The target is a DUF1934 domain-containing protein from the Terrabacteria group.

Target sequence: MKAKIELRVGEQREKVISDGVGFYSKGRLRYFELDQKTKQEVWFDQDKIEIVRKGEVETRLRFRRFGLSSCEVNSQYGCMQVPVRLLKYEIYPLGIYLSYQMNEEDLYHFYWNIEPLG

Starting binder sequence: NPEKESKFNDLAFFFAVYYVAIKNGNFPDEPFKFAGREIDPDLSRKEKLEIIKEGVEDIIEELEEKYGDDDSEEAKKVFRRVKKLLKKVEELLQ

The two are predicted to dock like this:
Amino acid sequence: MKAKIELRVGEQREKVISDGVGFYSKGRLRYFELDQKTKQEVWFDQDKIEIVRKGEVETRLRFRRFGLSSCEVNSQYGCMQVPVRLLKYEIYPLGIYLSYQMNEEDLYHFYWNIEPLG
Amino acid sequence: NPEKESKFNDLAFFFAVYYVAIKNGNFPDEPFKFAGREIDPDLSRKEKLEIIKEGVEDIIEELEEKYGDDDSEEAKKVFRRVKKLLKKVEELLQ
């Protein structure tokens, strides 16, 4: 179904990545970033979340509560596997919170808000 | 231009990620491509880095040809990061 999907990043939710009409169904989100060209698709359930971002660089993030998490980064110049570690993963009726560490250095915080439109 | 800024931010991210992988000695265990070059996982670390160095040099030439006159801060960041990657590879080859 159509939904307004907002994705904010940062510990203080300070950066808007997406805010517009996308598609929401059970365990799946599809939407464009603000440039209306970079796409994100999210598959999720209680135990895992997968995020595919298709832009100039393609990233595939897979987090599991029980098991290994992974990240693949692809560009016209090559492909690389990047270590990631799930820190927190919370699902709400109309929202998702995800926190993780990349390359044993950087911390990321993702906040999704979903507003069904129909 | 949001599309151009997004492209530069993506490339800057890619080179930053690659920089960390090279710094930490994290090479794939399978054949991988970099800048049109296929790298055999059975090569020595030095041999891999020499191939990567040539690849980074080619990327810098391509970016200078395409974007060398671009004065945006996003383009400057891409150049800083790919040149930082080159310096790290050269350091590791010493």

All structures and outcomes described here come from computed predictions of the interface, and no affinity was measured.

The first step, F14->N + V17->Q + I59->W in the binder, ranked far worse than the starting design. F14 had lain against the target's V73, S75, Y77 and G78, V17 against its V82, and I59 against its Y77. The variant could not be placed on the target with confidence. Putting polar amides on a largely hydrophobic patch was a plausible cause, though the three substitutions were not separated. The starting design remained the parent, the running best from which each step was made.

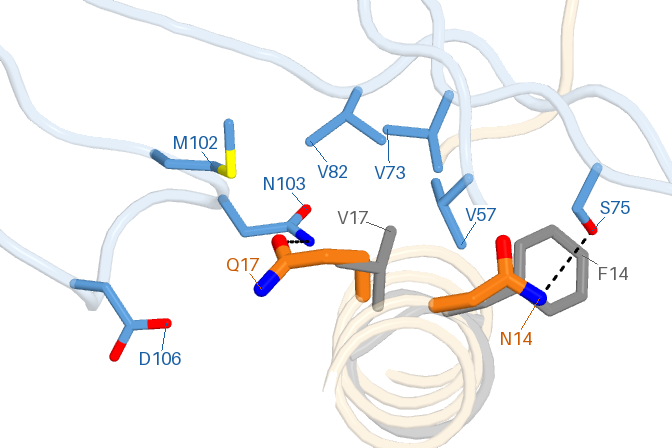
F14->N and V17->Q near target V73, S75 and V82, with old side chains gray, new ones orange and target residues blue. These views use one predicted model apiece and draw its polar contacts as dashes; a bond that most other predictions lack is treated as absent in the text.

F13->L + Y18->E + K23->R came out behind in the prediction. F13 had packed against target M102, whereas leucine only grazed that residue and T59. E18 still lay on target M80, and R23 kept the salt bridge to target E105. Elsewhere, binder V17 reached M80, but S6 and L11 lost their contacts with target D35 and Y77, respectively. Looser packing at position 13 may have contributed.

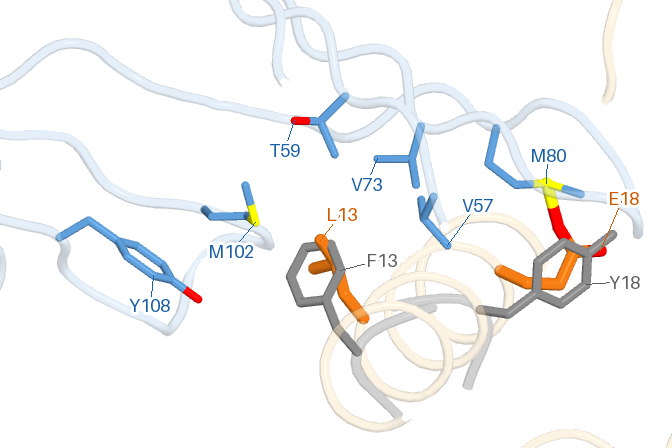
F13->L and Y18->E with target T59, M80 and M102.

F15->L + E62->R brought a large predicted loss. Both original side chains had rested on target Y77, with E62 also hydrogen-bonding to it. Leucine made no lasting contact, and arginine kept the packing without the hydrogen bond. A new bond from binder Y18 to the backbone of target C79 apparently could not make up for the poorer fit around the tyrosine.

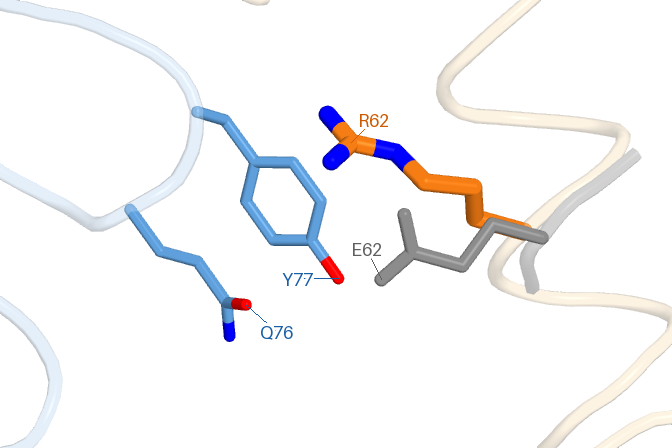
E62->R beside target Q76 and Y77.

F13->L + R45->K ranked worse than the parent. Binder position 45, in the second helix, had no stable contact with the target as either residue, while L13 gave up the packing that phenylalanine had made on target M102. With two losses sharing F13->L, the likeliest reading was that leucine was too small to fill this site.

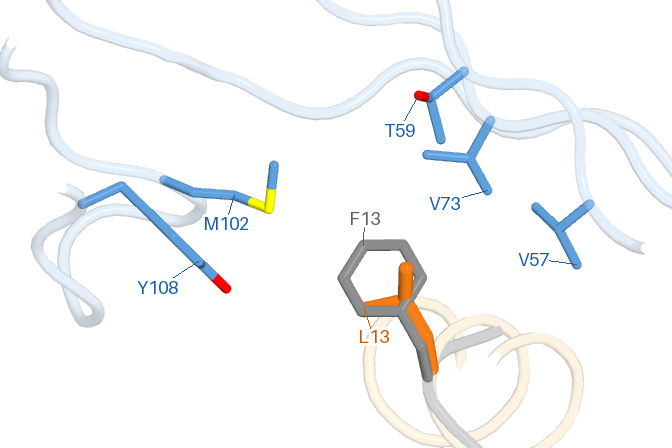
F13->L facing target V73, M102 and Y108.

With F13->Y + Y18->F + I22->V, the ranking hardly moved, and the parent was kept. Y13 only brushed target V57, T59, M102 and Y108, but binder V17 picked up packing on M102 and N24 a hydrogen bond to target E105. F18 sat on target M80 as the tyrosine had, suggesting that the hydroxyl was dispensable. Position 22 stayed out of the interface.

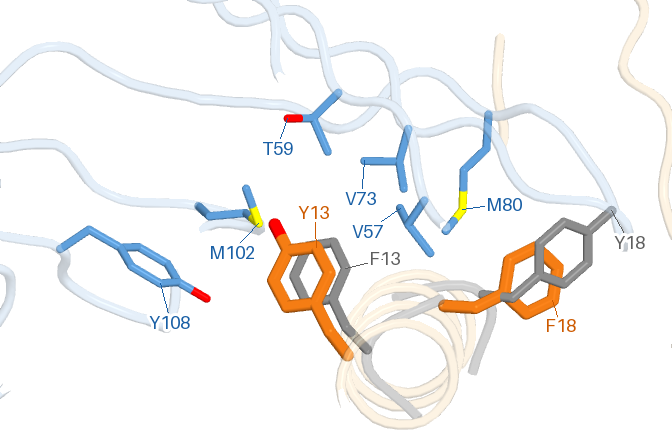
F13->Y and Y18->F with target V57, T59, M80, M102 and Y108.

E3->A + D10->W + L63->Y fell far behind in the prediction. In the parent, D10 formed a salt bridge with target R53 and hydrogen-bonded to the backbone of the target's E56 and V57. E3 paired with target K37, and L63 only skimmed target Y77. The variant had no reliable placement. I would suspect D10->W most, since a bulky indole cannot replace a carboxylate that both pairs with a charge and accepts hydrogen bonds.

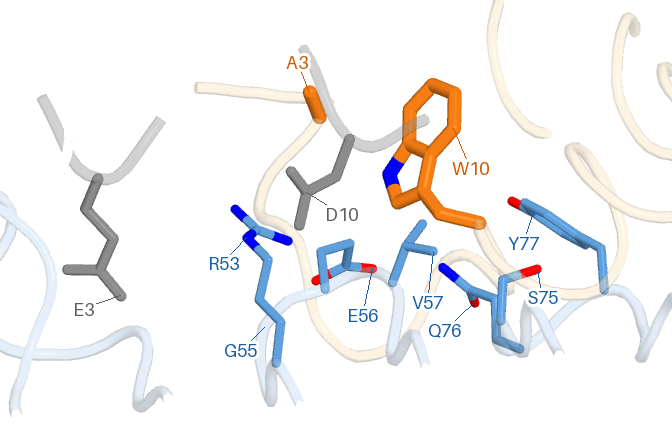
D10->W and E3->A, overlaid on the parent's pose, with target R53, E56 and V57.

I59->L + E62->A gave a predicted loss. Leucine still packed on target Y77, but alanine supplied neither the hydrogen bond nor the packing of E62. Binder F15 also came off that tyrosine, although F14 gained contact with target V57. Again, the result suggested that the side chains surrounding Y77 mattered as a group.

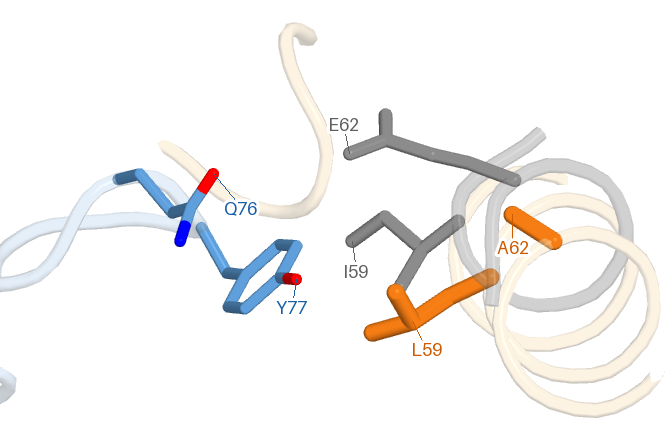
I59->L and E62->A next to target Q76 and Y77.

S6->T left the ranking essentially unchanged. Serine, early in the binder's first helix, had hydrogen-bonded to target D35, while threonine made only glancing contact with the target's E33, D35, T38 and R53. That hydrogen bond seemed to be worth little.

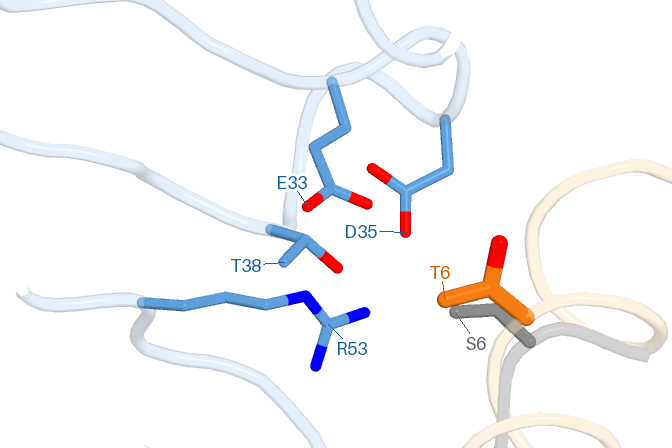
S6->T among target E33, D35, T38 and R53.

Y18->V + I59->W came out level with the parent and was not kept. Valine scarcely reached target M80, and tryptophan took over the packing on target Y77. Binder P2 met target D35, and S6 gained hydrogen bonds to target T38 and R53. Against that, binder L11, F15 and K23 lost contact with target E56, Y77 and E105, respectively. Tryptophan was tolerated here, which pointed back to F14->N or V17->Q as the trouble in the first step.

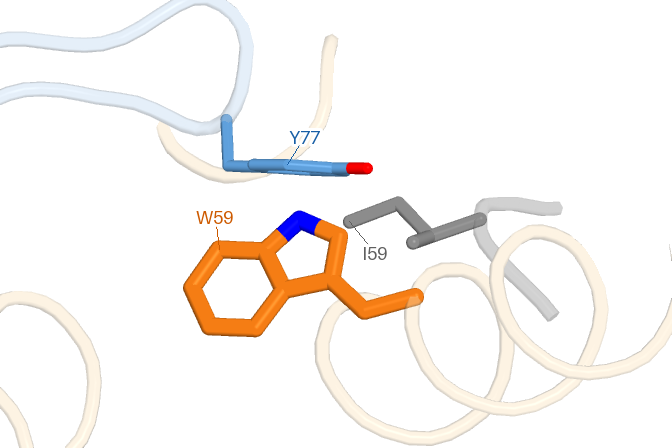
I59->W against target Y77.

D10->E + L11->F + Y18->R ranked far worse, and the prediction found no convincing arrangement for the complex. L11 had packed on target E56 and Y77, and Y18 on target M80. Glutamate preserved the charge of D10, but its extra methylene may have spoiled the geometry against target R53 and the neighboring backbone. Crowding by F11, or a charge placed on the methionine, could also have been responsible.

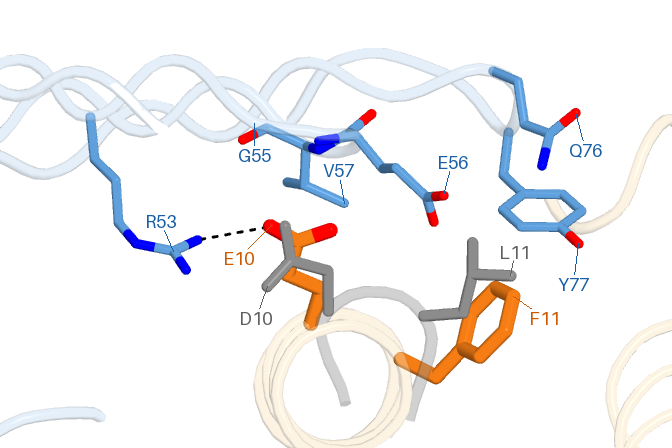
D10->E and L11->F with target R53, E56, V57 and Y77.

A large predicted loss followed E3->T + D10->Y. This removed the carboxylates that had paired with target K37 and R53, and the binder again had no dependable position. Tryptophan, glutamate and tyrosine at position 10 had now all accompanied this result. None was tried alone, but together they suggested a site needing both the charge and the short reach of aspartate.

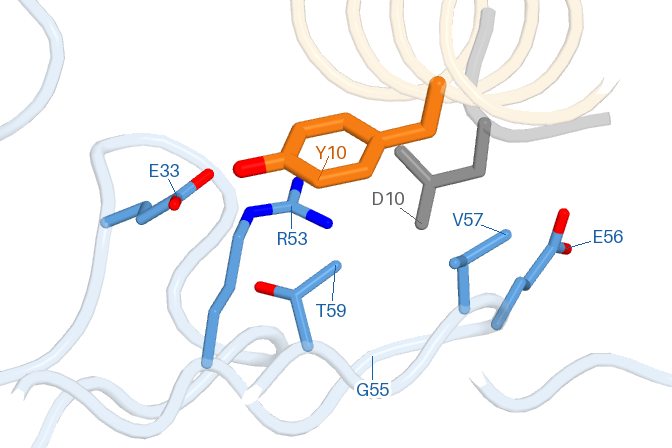
D10->Y near target R53, E56 and V57.

S6->R came out ahead in the prediction and became the parent. In place of serine's hydrogen bond, arginine packed against target D35 and formed a salt bridge with it, a natural pairing for an acidic loop residue. Farther away, binder N24 hydrogen-bonded to target E105, while P28 and E30 settled onto target M80 and Q81. The gain belonged to this one substitution, though it may have arisen partly through those distant adjustments.

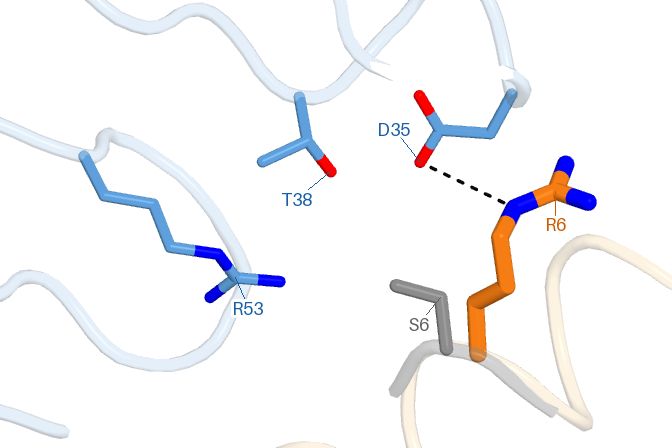
S6->R with target D35, T38 and R53.

K23->R + K33->I made no appreciable difference to the ranking, so the parent stood. Arginine maintained the salt bridge to target E105. Position 33, in the binder's first strand, hydrogen-bonded to target C79 from backbone to backbone both before and after, an interaction that does not directly involve the side chain.

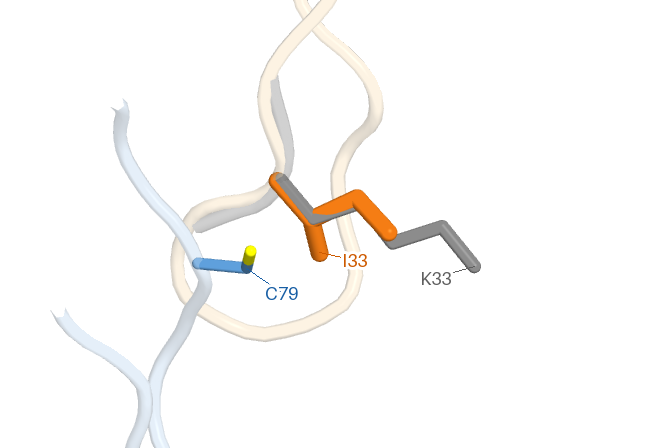
K33->I beside target C79.

K7->N + E62->D also ranked about the same as the parent. Asparagine lay against target E56 as lysine had, and binder Y18 gained a bond to the backbone of target C79. D62 lost the packing on target Y77 but preserved the hydrogen bond. Since the variants with arginine or alanine there had lost that bond and fallen behind, an acceptor seemed more important than side-chain length.

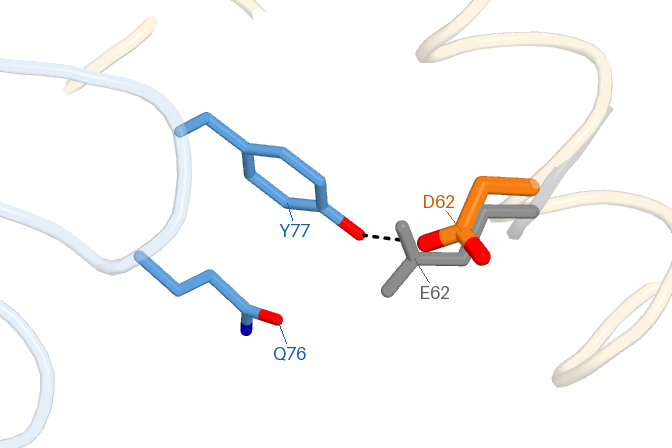
E62->D with target Q76 and Y77.

K33->M was neutral in the prediction and was not carried forward. The main-chain hydrogen bond to target C79 survived once more. Lysine, isoleucine and methionine all served, as one would expect for a contact made by the backbone.

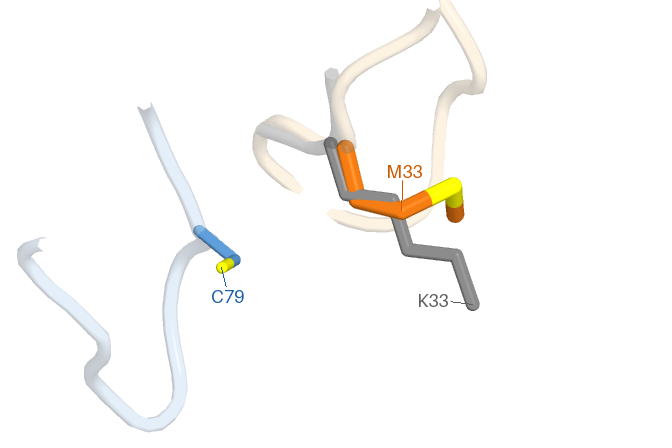
K33->M alongside target C79.

K7->L + Y19->R ranked better, and both substitutions passed into the new parent. Leucine packed on target E56, as lysine had, and position 19 made no persistent contact in either form. The contacts of binder N24, P28 and E30 that had appeared with S6->R disappeared. The contacts therefore did not explain the gain, and neither substitution could be credited alone.

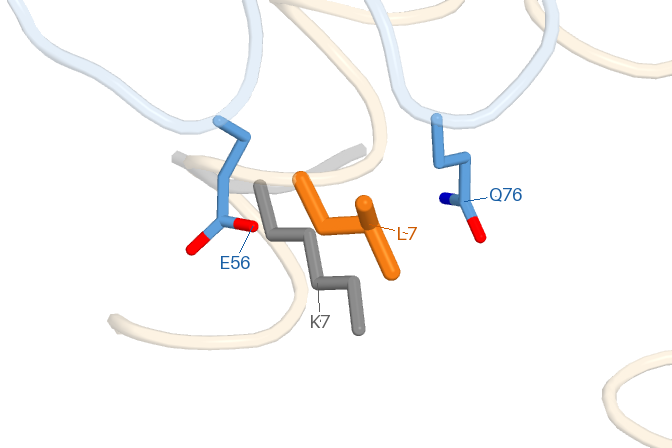
K7->L near target E56 and Q76.

R6->I + G25->N + K46->R produced neither a predicted gain nor a loss, leaving the parent in place. R6 had bridged to target D35 but also sat close to the like charge of target K37. Isoleucine kept only the packing on D35, while binder E3 regained its salt bridge with K37. Positions 25 and 46 stayed clear of the target. The arginine's bridge was evidently replaceable here, perhaps because relief from repulsion and the restored E3 pairing offset its removal.

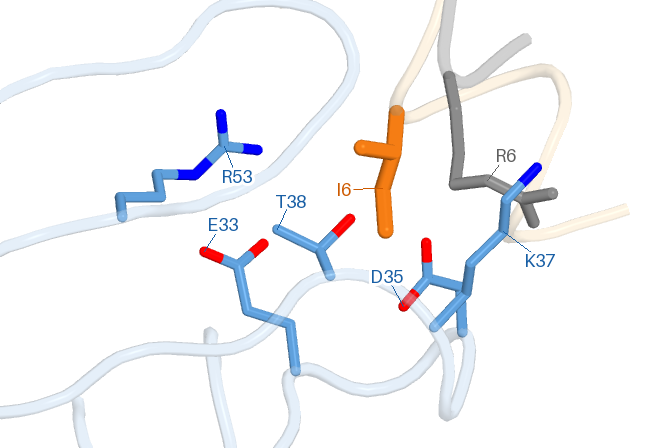
R6->I among target D35, K37 and R53.

Y18->V + N26->E + V78->L delivered a predicted gain, and all three were kept. Valine packed on target M80, and E26, in a binder loop, rested on target P83, which asparagine had hardly reached. Position 78, in the binder's third helix, remained outside the interface. Binder F13 gained packing on target C71 and Y108, and F14 on target V57. Meanwhile V17 lost a backbone hydrogen bond to target N103, and V20 and K23 lost contact with target E105. The first helix may have seated more snugly, but Y18->V had earlier been part of a neutral step, so the credit stayed with the combination.

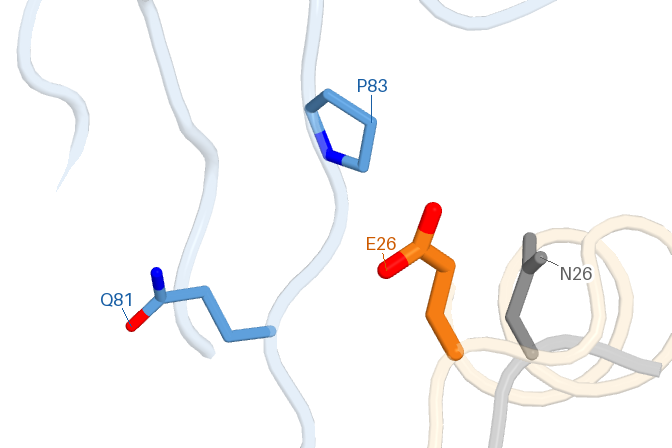
N26->E beside target Q81 and P83.

That design was the best of the run. It carried S6->R + K7->L + Y18->V + Y19->R + N26->E + V78->L, ranked far better than the start, and had a confidently predicted interface.

Final binder sequence: NPEKERLFNDLAFFFAVVRVAIKNGEFPDEPFKFAGREIDPDLSRKEKLEIIKEGVEDIIEELEEKYGDDDSEEAKKLFRRVKKLLKKVEELLQ

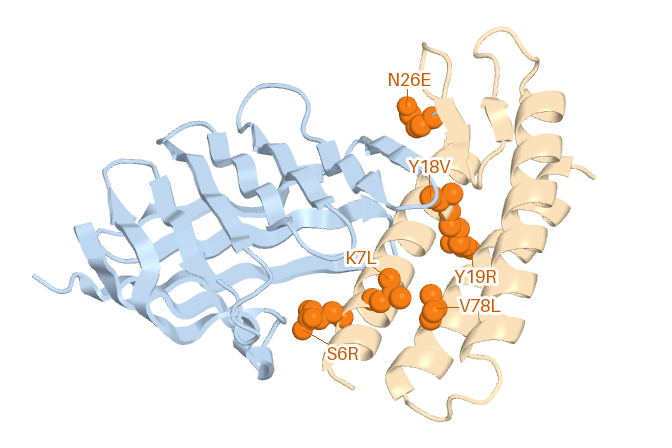
The whole final complex, with the target pale blue, the binder pale orange and side chains that differ from the start as orange spheres.

For this target, the predictions favored a helix with a short acidic anchor and a hydrophobic face. The anchor was binder D10, pairing with target R53 and the backbone of E56 and V57, and no variant with a longer or aromatic residue there held up. The face called for an aromatic ring at binder position 13 against target C71, V73, M102 and Y108, with F14 over target V57, V73 and the stretch from S75 to G78. Small nonpolar V17 and V20 covered target V82 and M102. Position 18 accepted aromatic residues or valine on target M80, whereas charged residues appeared only in variants that ranked worse.

Target Y77 was best served by nonpolar packing from binder L11, F15 and I59, an acidic hydrogen-bond acceptor at position 62, and a backbone bond from A35. At the edges there was more freedom: arginine at binder position 6 helped opposite target D35 without being indispensable, L7 and E26 belonged to favorable combinations, and position 33 took varied side chains. The predictions argued against replacing D10, shrinking F13 to leucine, making positions 14 and 17 polar together, or giving up the hydrogen bond and packing around target Y77.